Fitting a minibinder around a tyrosine

A tyrosine sat at the end of a helix in the target, a DDE-1 domain-containing protein from Phytophthora, just ahead of a loop of glycine, valine and glutamate. A 72-residue minibinder met this patch with two helices and a proline-rich loop.

Target sequence: MTSRYKPVLLKFMSYTYGVEYDSDHAFSMEELLGITPEHICRWMNELAYGNPDPSGDLRPVHHRSTILEFSKKAISAFMPCVNASWDPVAARGNPTRSDAVNKFIKRMKKFEARREGVEPKARRSREFDEFLKSLSLVRS

Starting binder: LDLDRLPPVPPPPPPRGFFERIAAEGRARFSDLARLRRFARHFAAWRDELSPEVAARIRRLIDEGERRLARQ

A model of the two together, with the target as the first chain:
């Protein structure tokens, strides 16, 4: 299980800092402590819409909340203050354990529920598997 | 509905020595134009904290990356 977490962290940090990291890169405390809930939410916006700055009226995909919850857990596992709730005034704690990240995921779940019809479980599983595949260069 | 997206967020403060290490290695790998532009925004926000030599090396890496990725 935890072996799937590092690839998520690599993707997130690459998005955030704008550079590609080697798969074995060990992130420093400085790199991890610079992360805020807003950085995580922006990345989650990219995951949900497929574009960090979509033009027009793009809508999030129904089944993105499962990917977002997995990603929240993955990033959380590497934060220096794993169990500390985020303090937005002091800008300290685990940024995944924040109102901003929780509200973002909650909004995605509400959006998914409002789209009518029950999404097929197989479609959600396939999209999640495709997300996991996108984290690995070995699976081409 | 209209709140399902977040506005652009400035990049985080770089860790100490981030740009200096990249300049010293002489290469920064950019996986796509979006990441390159995020890195460039990060650099622009912190450029004044860098020596002119480091800043010039980073600028060259960004320019080189733009040329490479523009062919995609």
């Amino acid at each position: 299980m935890t072996s799937r977490y590092k690839p998520v962290l690599l993707k997130f940090m690459s998005y955030t800092y704008g550079v590609e990291y080697d798969s074995d890169h060990a992130f420093s405390m400085e790199e991890l402590l610079g992360i805020t809930p807003e950085h995580i939410c922006r990345w989650m916006n990219e995951l949900a819409y497929g574009n960090p700055d979509p033009s027009g009226d793009l809508r999030p995909v129904h089944h993105r909340s499962t990917i977002l919850e997995f990603s929240k857990k993955a990033i959380s596992a590497f934060m220096p203050c794993v169990n500390a709730s985020w303090d937005p005034v002091a800008a300290r704690g685990n940024p995944t354990r924040s109102d901003a990240v929780n509200k973002f995921i909650k909004r995605m779940k509400k959006f998914e529920a409002r789209r009518e019809g029950v999404e097929p479980k197989a479609r959600r599983s396939r999209e999640f598997d495709e997300f996991l595949k996108s984290l690995s260069l070995v699976r081409s | 509905l209209d709140l399902d997206r977040l506005p652009p967020v400035p990049p985080p403060p770089p860790p100490r020595g981030f740009f200096e290490r990249i300049a010293a290695e002489g290469r920064a790998r950019f996986s796509d134009l979006a990441r390159l532009r995020r890195f460039a925004r990060h650099f622009a926000a912190w450029r004044d904290e860098l020596s002119p030599e480091v800043a010039a090396r980073i600028r060259r890496l960004i320019d080189e990356g733009e040329r490479r990725l523009a062919r995609q």

All structures and outcomes here were computed rather than measured, with each effect judged by comparing predicted interfaces. Every variant was built on the best binder so far, called the parent.

The first swap, Phe18→Tyr, was computed to be strongly unfavorable. In the binder's first helix, Phe18 had rested against the target's Tyr17, but the variant could not be placed reliably. Tyrosine adds only a hydroxyl, so this spot may have had no room or partner for a polar group.

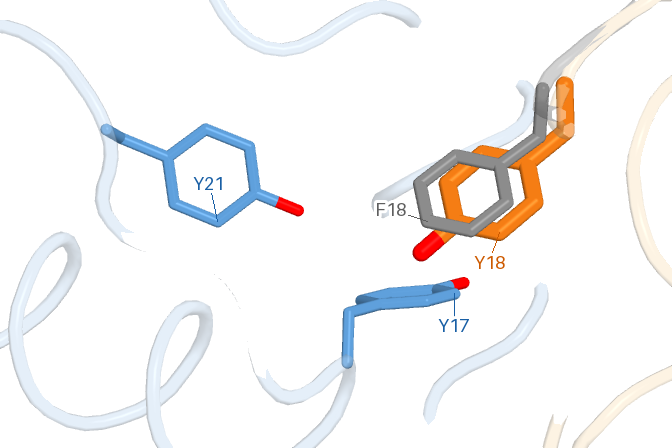
Phe18→Tyr on the parent's pose, with the old side chain gray, the new one orange, and target Tyr17 and Tyr21 blue. Here and below, any dashes link polar atoms that lie close in one sampled model; only those that persist from model to model count as bonds in the text.

With Phe18→Pro, predicted affinity fell sharply, and again no dependable pose emerged. Proline removes the aromatic ring that met target Tyr17 and constrains the backbone. Together, the two swaps suggested a need for a plain, nonpolar aromatic ring.

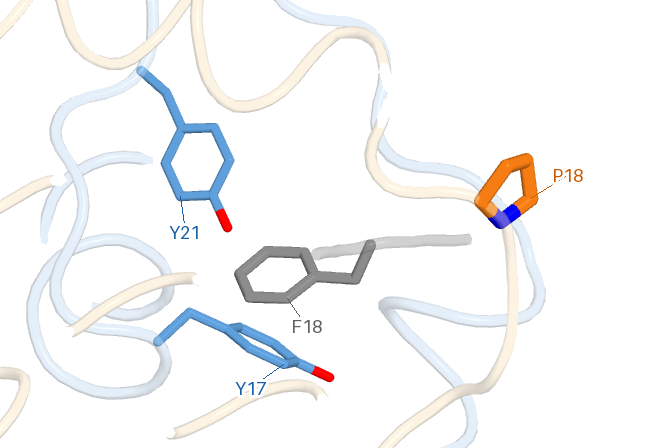
Phe18→Pro on the parent's pose, beside target Tyr17 and Tyr21.

Phe39→Tyr, in the binder's second helix, was far inferior by the score. Phe39 had covered target Gly18 and Val19, whereas the variant's position was uncertain. Burying a hydroxyl against such a surface probably cost more in lost water contacts than it returned.

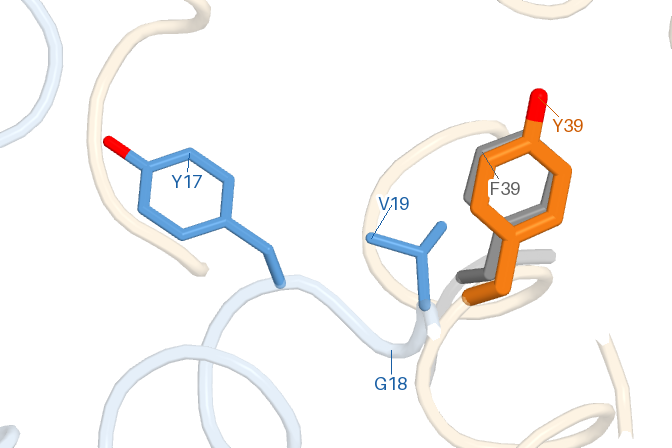
Phe39→Tyr beside target Tyr17, Gly18 and Val19.

Pro7→Tyr together with Arg38→Thr was computed to be favorable, and this variant became the parent. In the binder's opening loop, Pro7 had grazed target Arg42, while Tyr7 found no lasting partner. In the second helix, Arg38 had leaned on target Tyr15 and hydrogen-bonded to its backbone; Thr38 sat against target Gly18 instead. A short side chain may suit the close approach that glycine allows, but neither swap was tested alone.

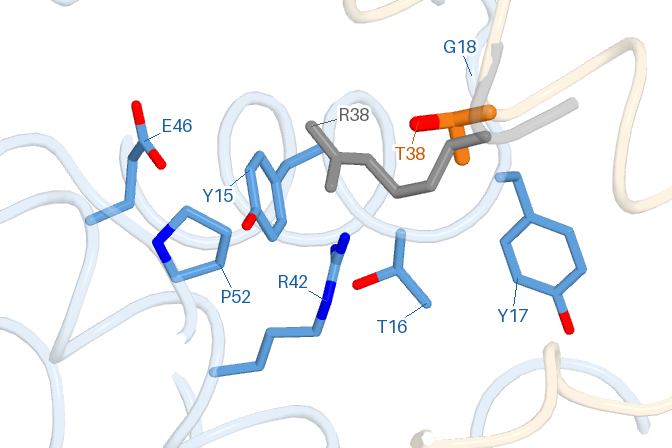
Arg38→Thr with nearby target residues, including Tyr15, Thr16, Tyr17 and Gly18.

Phe30→Met made predicted affinity fall steeply. Phe30, in the loop between the binder's helices, had only brushed target Gly18 and Val19, yet methionine left the complex without a trustworthy arrangement. Such light contact did not explain so large a loss.

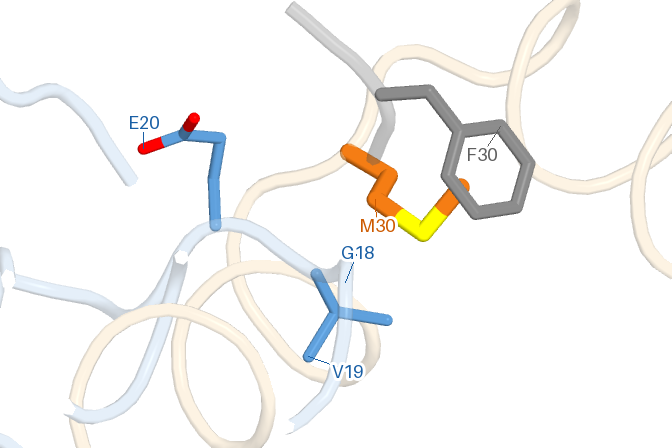
Phe30→Met on the parent's pose, near target Gly18, Val19 and Glu20.

Phe30→Asn was also far inferior by the score, with no reliable placement. Since neither a flexible nonpolar chain nor a small polar one could stand in, the ring's shape may have helped organize the binder's loop.

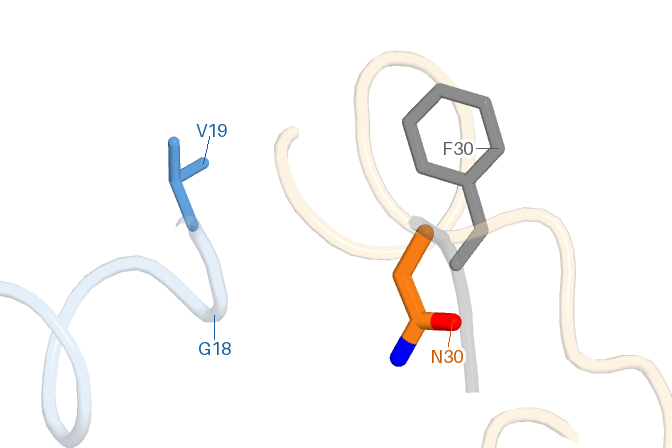
Phe30→Asn beside target Gly18 and Val19.

Pro12→Asn was computed to be highly unfavorable. This proline of the opening loop had nestled among target Thr16, Tyr17, Gly34 and His39, and without it the binding geometry was unresolved. Asparagine is polar and more flexible, so it plausibly sacrificed both a snug fit and local stiffness.

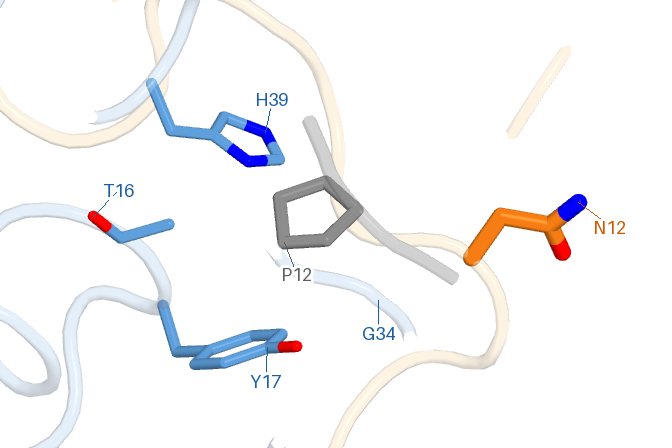
Pro12→Asn among target Thr16, Tyr17, Gly34 and His39.

When Arg16→Asn was paired with Arg35→Lys, predicted affinity fell. Loop residue 16 kept its hydrogen bond to target Glu30, which ran through the binder's backbone. In the second helix, Lys35 preserved arginine's hydrogen bond to target Ser14, its contact with Gly18 and its salt bridge to Glu20. It also pressed against Glu20, and binder Tyr7 reached target Cys41. These contacts did not account for the decline, and either swap could have caused it.

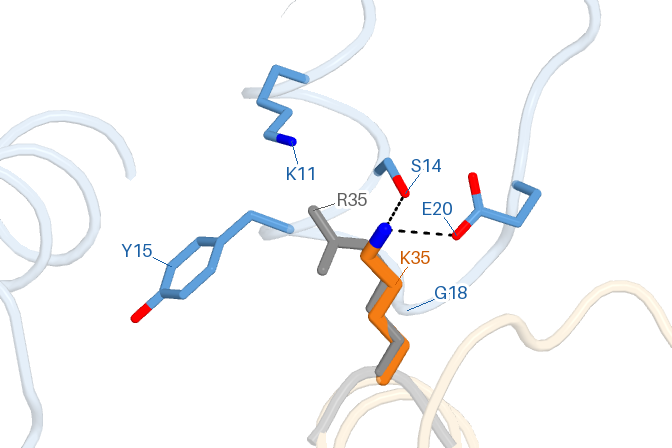
Arg35→Lys near target Lys11, Ser14, Tyr15, Gly18 and Glu20.

Pro13→Ile, in the opening loop, was inferior by the score. Both residues made the same backbone hydrogen bond to target Tyr17, so the contacts offered no explanation. The branched side chain may have favored a less suitable loop shape.

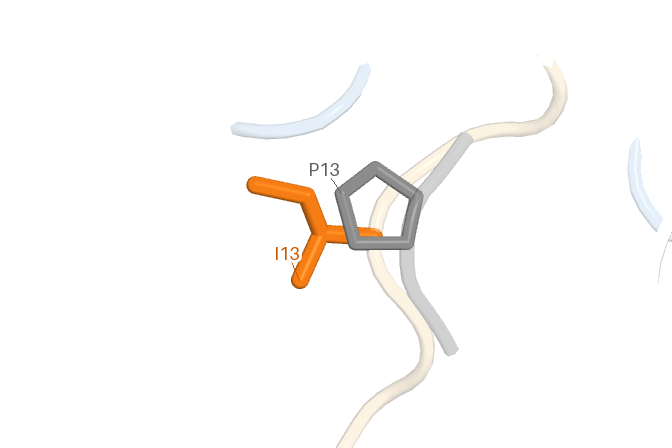
Pro13→Ile, with no target residue near enough to be drawn.

Arg35→Ser was computed to be unfavorable. The short serine only skimmed target Gly18, giving up the hydrogen bond to Ser14 and the salt bridge to Glu20. Elsewhere, binder Pro13 lost its bond to target Tyr17 and binder Ser31 its packing against Glu20. A new contact between binder Tyr7 and target Cys41 apparently did not compensate.

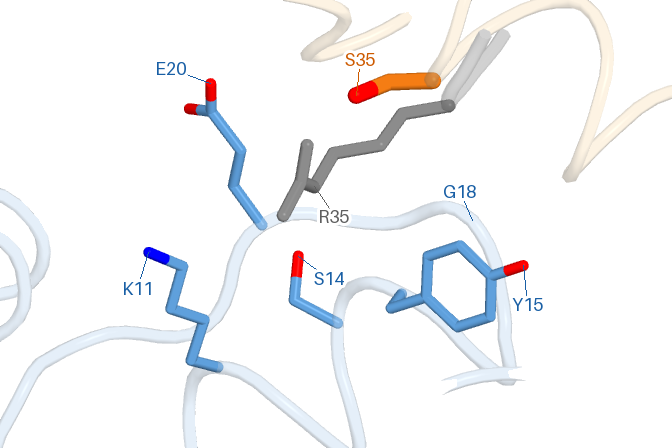
Arg35→Ser with target residues including Ser14, Gly18 and Glu20.

Combining Phe39→Tyr with His42→Tyr produced a large fall in predicted affinity. Along the second helix, Phe39 had lain over target Gly18 and Val19, and His42 against target Tyr17; the variant had no convincing fit. Because Phe39→Tyr had been very damaging alone, this revealed little about position 42.

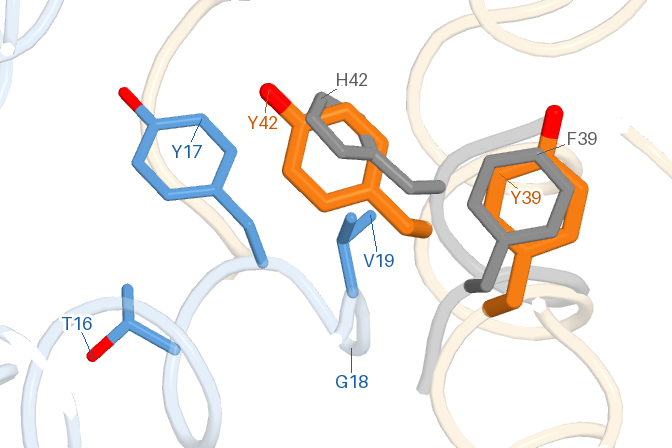
Phe39→Tyr and His42→Tyr facing target Thr16, Tyr17, Gly18 and Val19.

The variant carrying Ser31→Val and Arg35→Lys was inferior by the score. In the loop between the helices, valine still touched target Glu20 but lacked the hydroxyl for serine's hydrogen bond to it. Lys35 retained arginine's links to target Ser14, Gly18 and Glu20. The missing bond was a plausible cause, though lysine had now appeared in two inferior pairs and could have contributed.

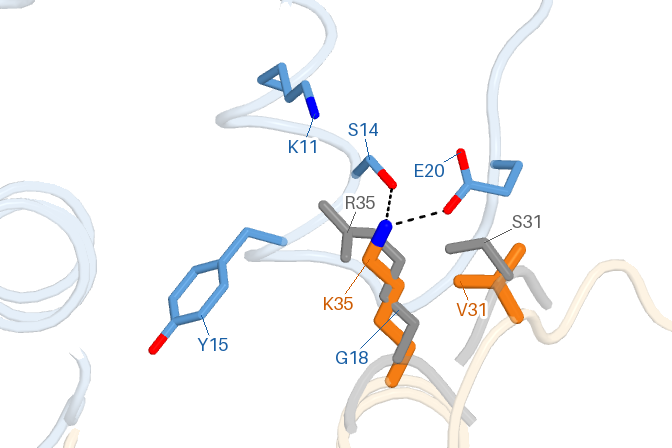
Ser31→Val and Arg35→Lys near target Ser14, Tyr15, Gly18 and Glu20.

With Arg35→Met, predicted affinity fell. Methionine lay along target Gly18, Val19 and Glu20 but made neither the Ser14 hydrogen bond nor the salt bridge. The binder shifted, and its Ser31 no longer packed against Glu20. Read alongside serine, this suggested that length alone could not replace arginine's polar, charged tip in this parent.

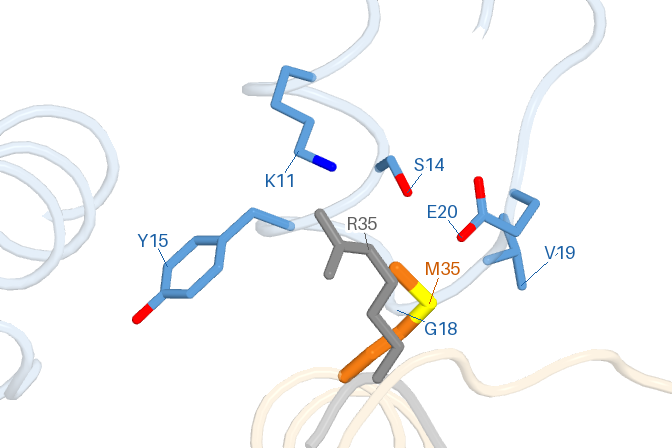
Arg35→Met beside target Ser14, Gly18, Val19 and Glu20.

Pro14→Asp together with His42→Trp was computed to be severely unfavorable. In the opening loop, Pro14 had made glancing contact with target Tyr17 and Glu30, while His42 had leaned on Tyr17 from the second helix. No credible pose was found for the variant. Aspartate may have been repelled by the nearby glutamate, or tryptophan may have been too bulky, but the two effects could not be separated.

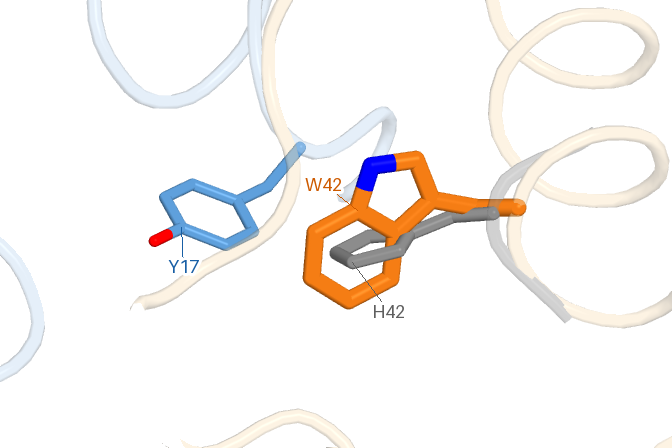
His42→Trp on the parent's pose, beside target Tyr17.

Pro13→Gly was far superior by the score and was carried forward. Glycine lost the backbone hydrogen bond to target Tyr17 and hardly touched that residue, but contacts changed around it. Binder Pro12 gained target Thr36, binder Pro14 settled on Tyr17, and Arg21 in the first helix formed a salt bridge with target Glu31. Meanwhile, binder Val9 left target Glu38 and His39, and binder Pro10 lost its backbone bond to His39. Glycine permits backbone angles closed to proline and isoleucine, which probably let the loop reseat itself.

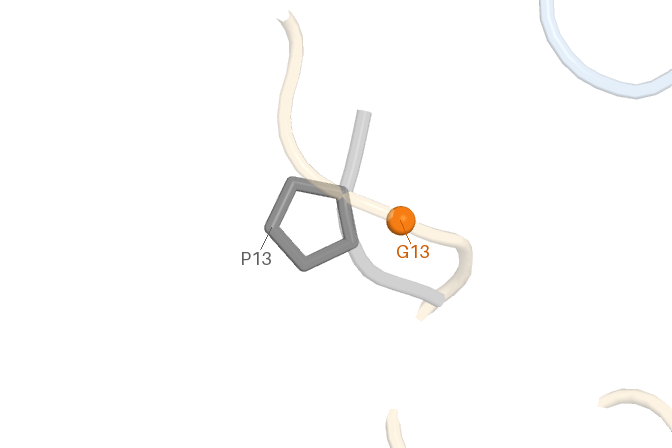
Pro13→Gly with the old binder laid onto the new pose, and no target residue near enough to be drawn.

With Pro14→Lys, predicted affinity fell a long way. In the new parent, Pro14 had rested on target Tyr17, whereas the lysine variant could not be positioned with any certainty. Proline rings often sit well against aromatic faces, and a long, charged chain probably supplied neither that fit nor the same backbone restraint. The earlier aspartate may have suffered from the same loss.

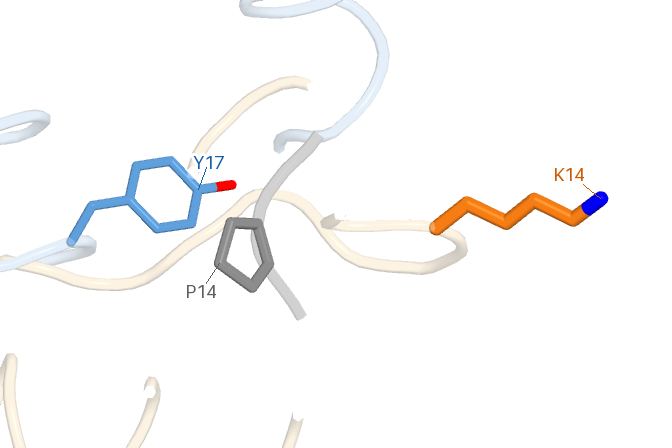
Pro14→Lys on the parent's pose, beside target Tyr17.

Pro11→Leu was computed to be favorable and was kept. In the opening loop, Pro11 had touched only target Glu38, while leucine spread across Glu38, His39 and Arg42. Even charged residues have nonpolar stems, and the longer side chain likely covered more of them. Elsewhere, binder Pro15 met target Glu30, binder Arg27 formed a salt bridge with target Asp22, and binder Phe39 regained target Val19, although binder Pro12 let go of target Thr36.

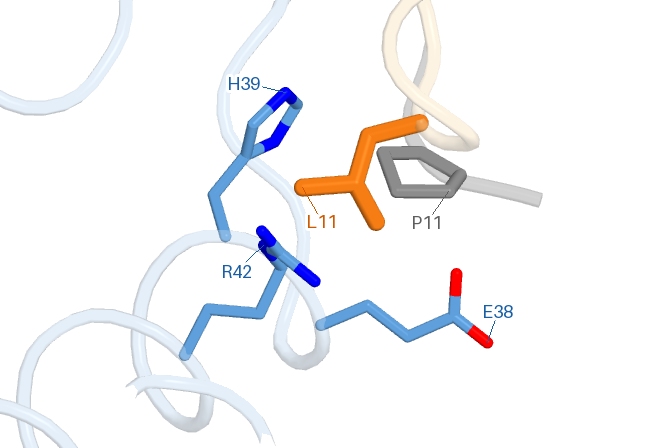
Pro11→Leu against target Glu38, His39 and Arg42.

That variant was the best overall, combining Pro7→Tyr, Pro11→Leu, Pro13→Gly and Arg38→Thr. It was far superior to the starting binder by the score, and its interface was predicted with confidence.

Final binder: LDLDRLYPVPLPGPPRGFFERIAAEGRARFSDLARLRTFARHFAAWRDELSPEVAARIRRLIDEGERRLARQ

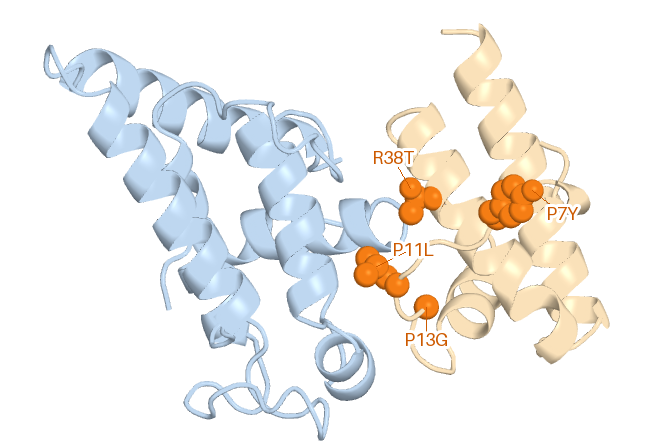
The whole final complex, with the target pale blue, the binder pale orange, and the side chains that differ from the start as orange spheres.

The predictions favored a binder that surrounded target Tyr17, Gly18 and Val19 with rings. Binder Pro14, Pro15, Phe18 and His42 gathered around the tyrosine, while Phe30 and Phe39 covered the glycine and valine. A short threonine at binder position 38 also fitted there, though its benefit was never isolated. In the opening loop, the preferred pattern was a nonpolar leucine at 11 against the target helix bearing His39, then prolines at 12 and 14 with a flexible glycine between them.

Around that center, the favored design met the target's acidic residues with arginines: binder Arg21 paired with Glu31, Arg27 with Asp22, and Arg29 with both Glu20 and Asp22, although none of the three was varied. Arginine was also preferred at binder position 35, even though in the final model it only lay against target Tyr15 and Gly18. The changes that the predictions argued against were adding a hydroxyl to binder Phe18 or Phe39, removing the aromatic ring at 18 or 30, putting polar or charged residues in place of Pro12 or Pro14, placing a bulky branched residue at 13, and stripping the charge from position 35.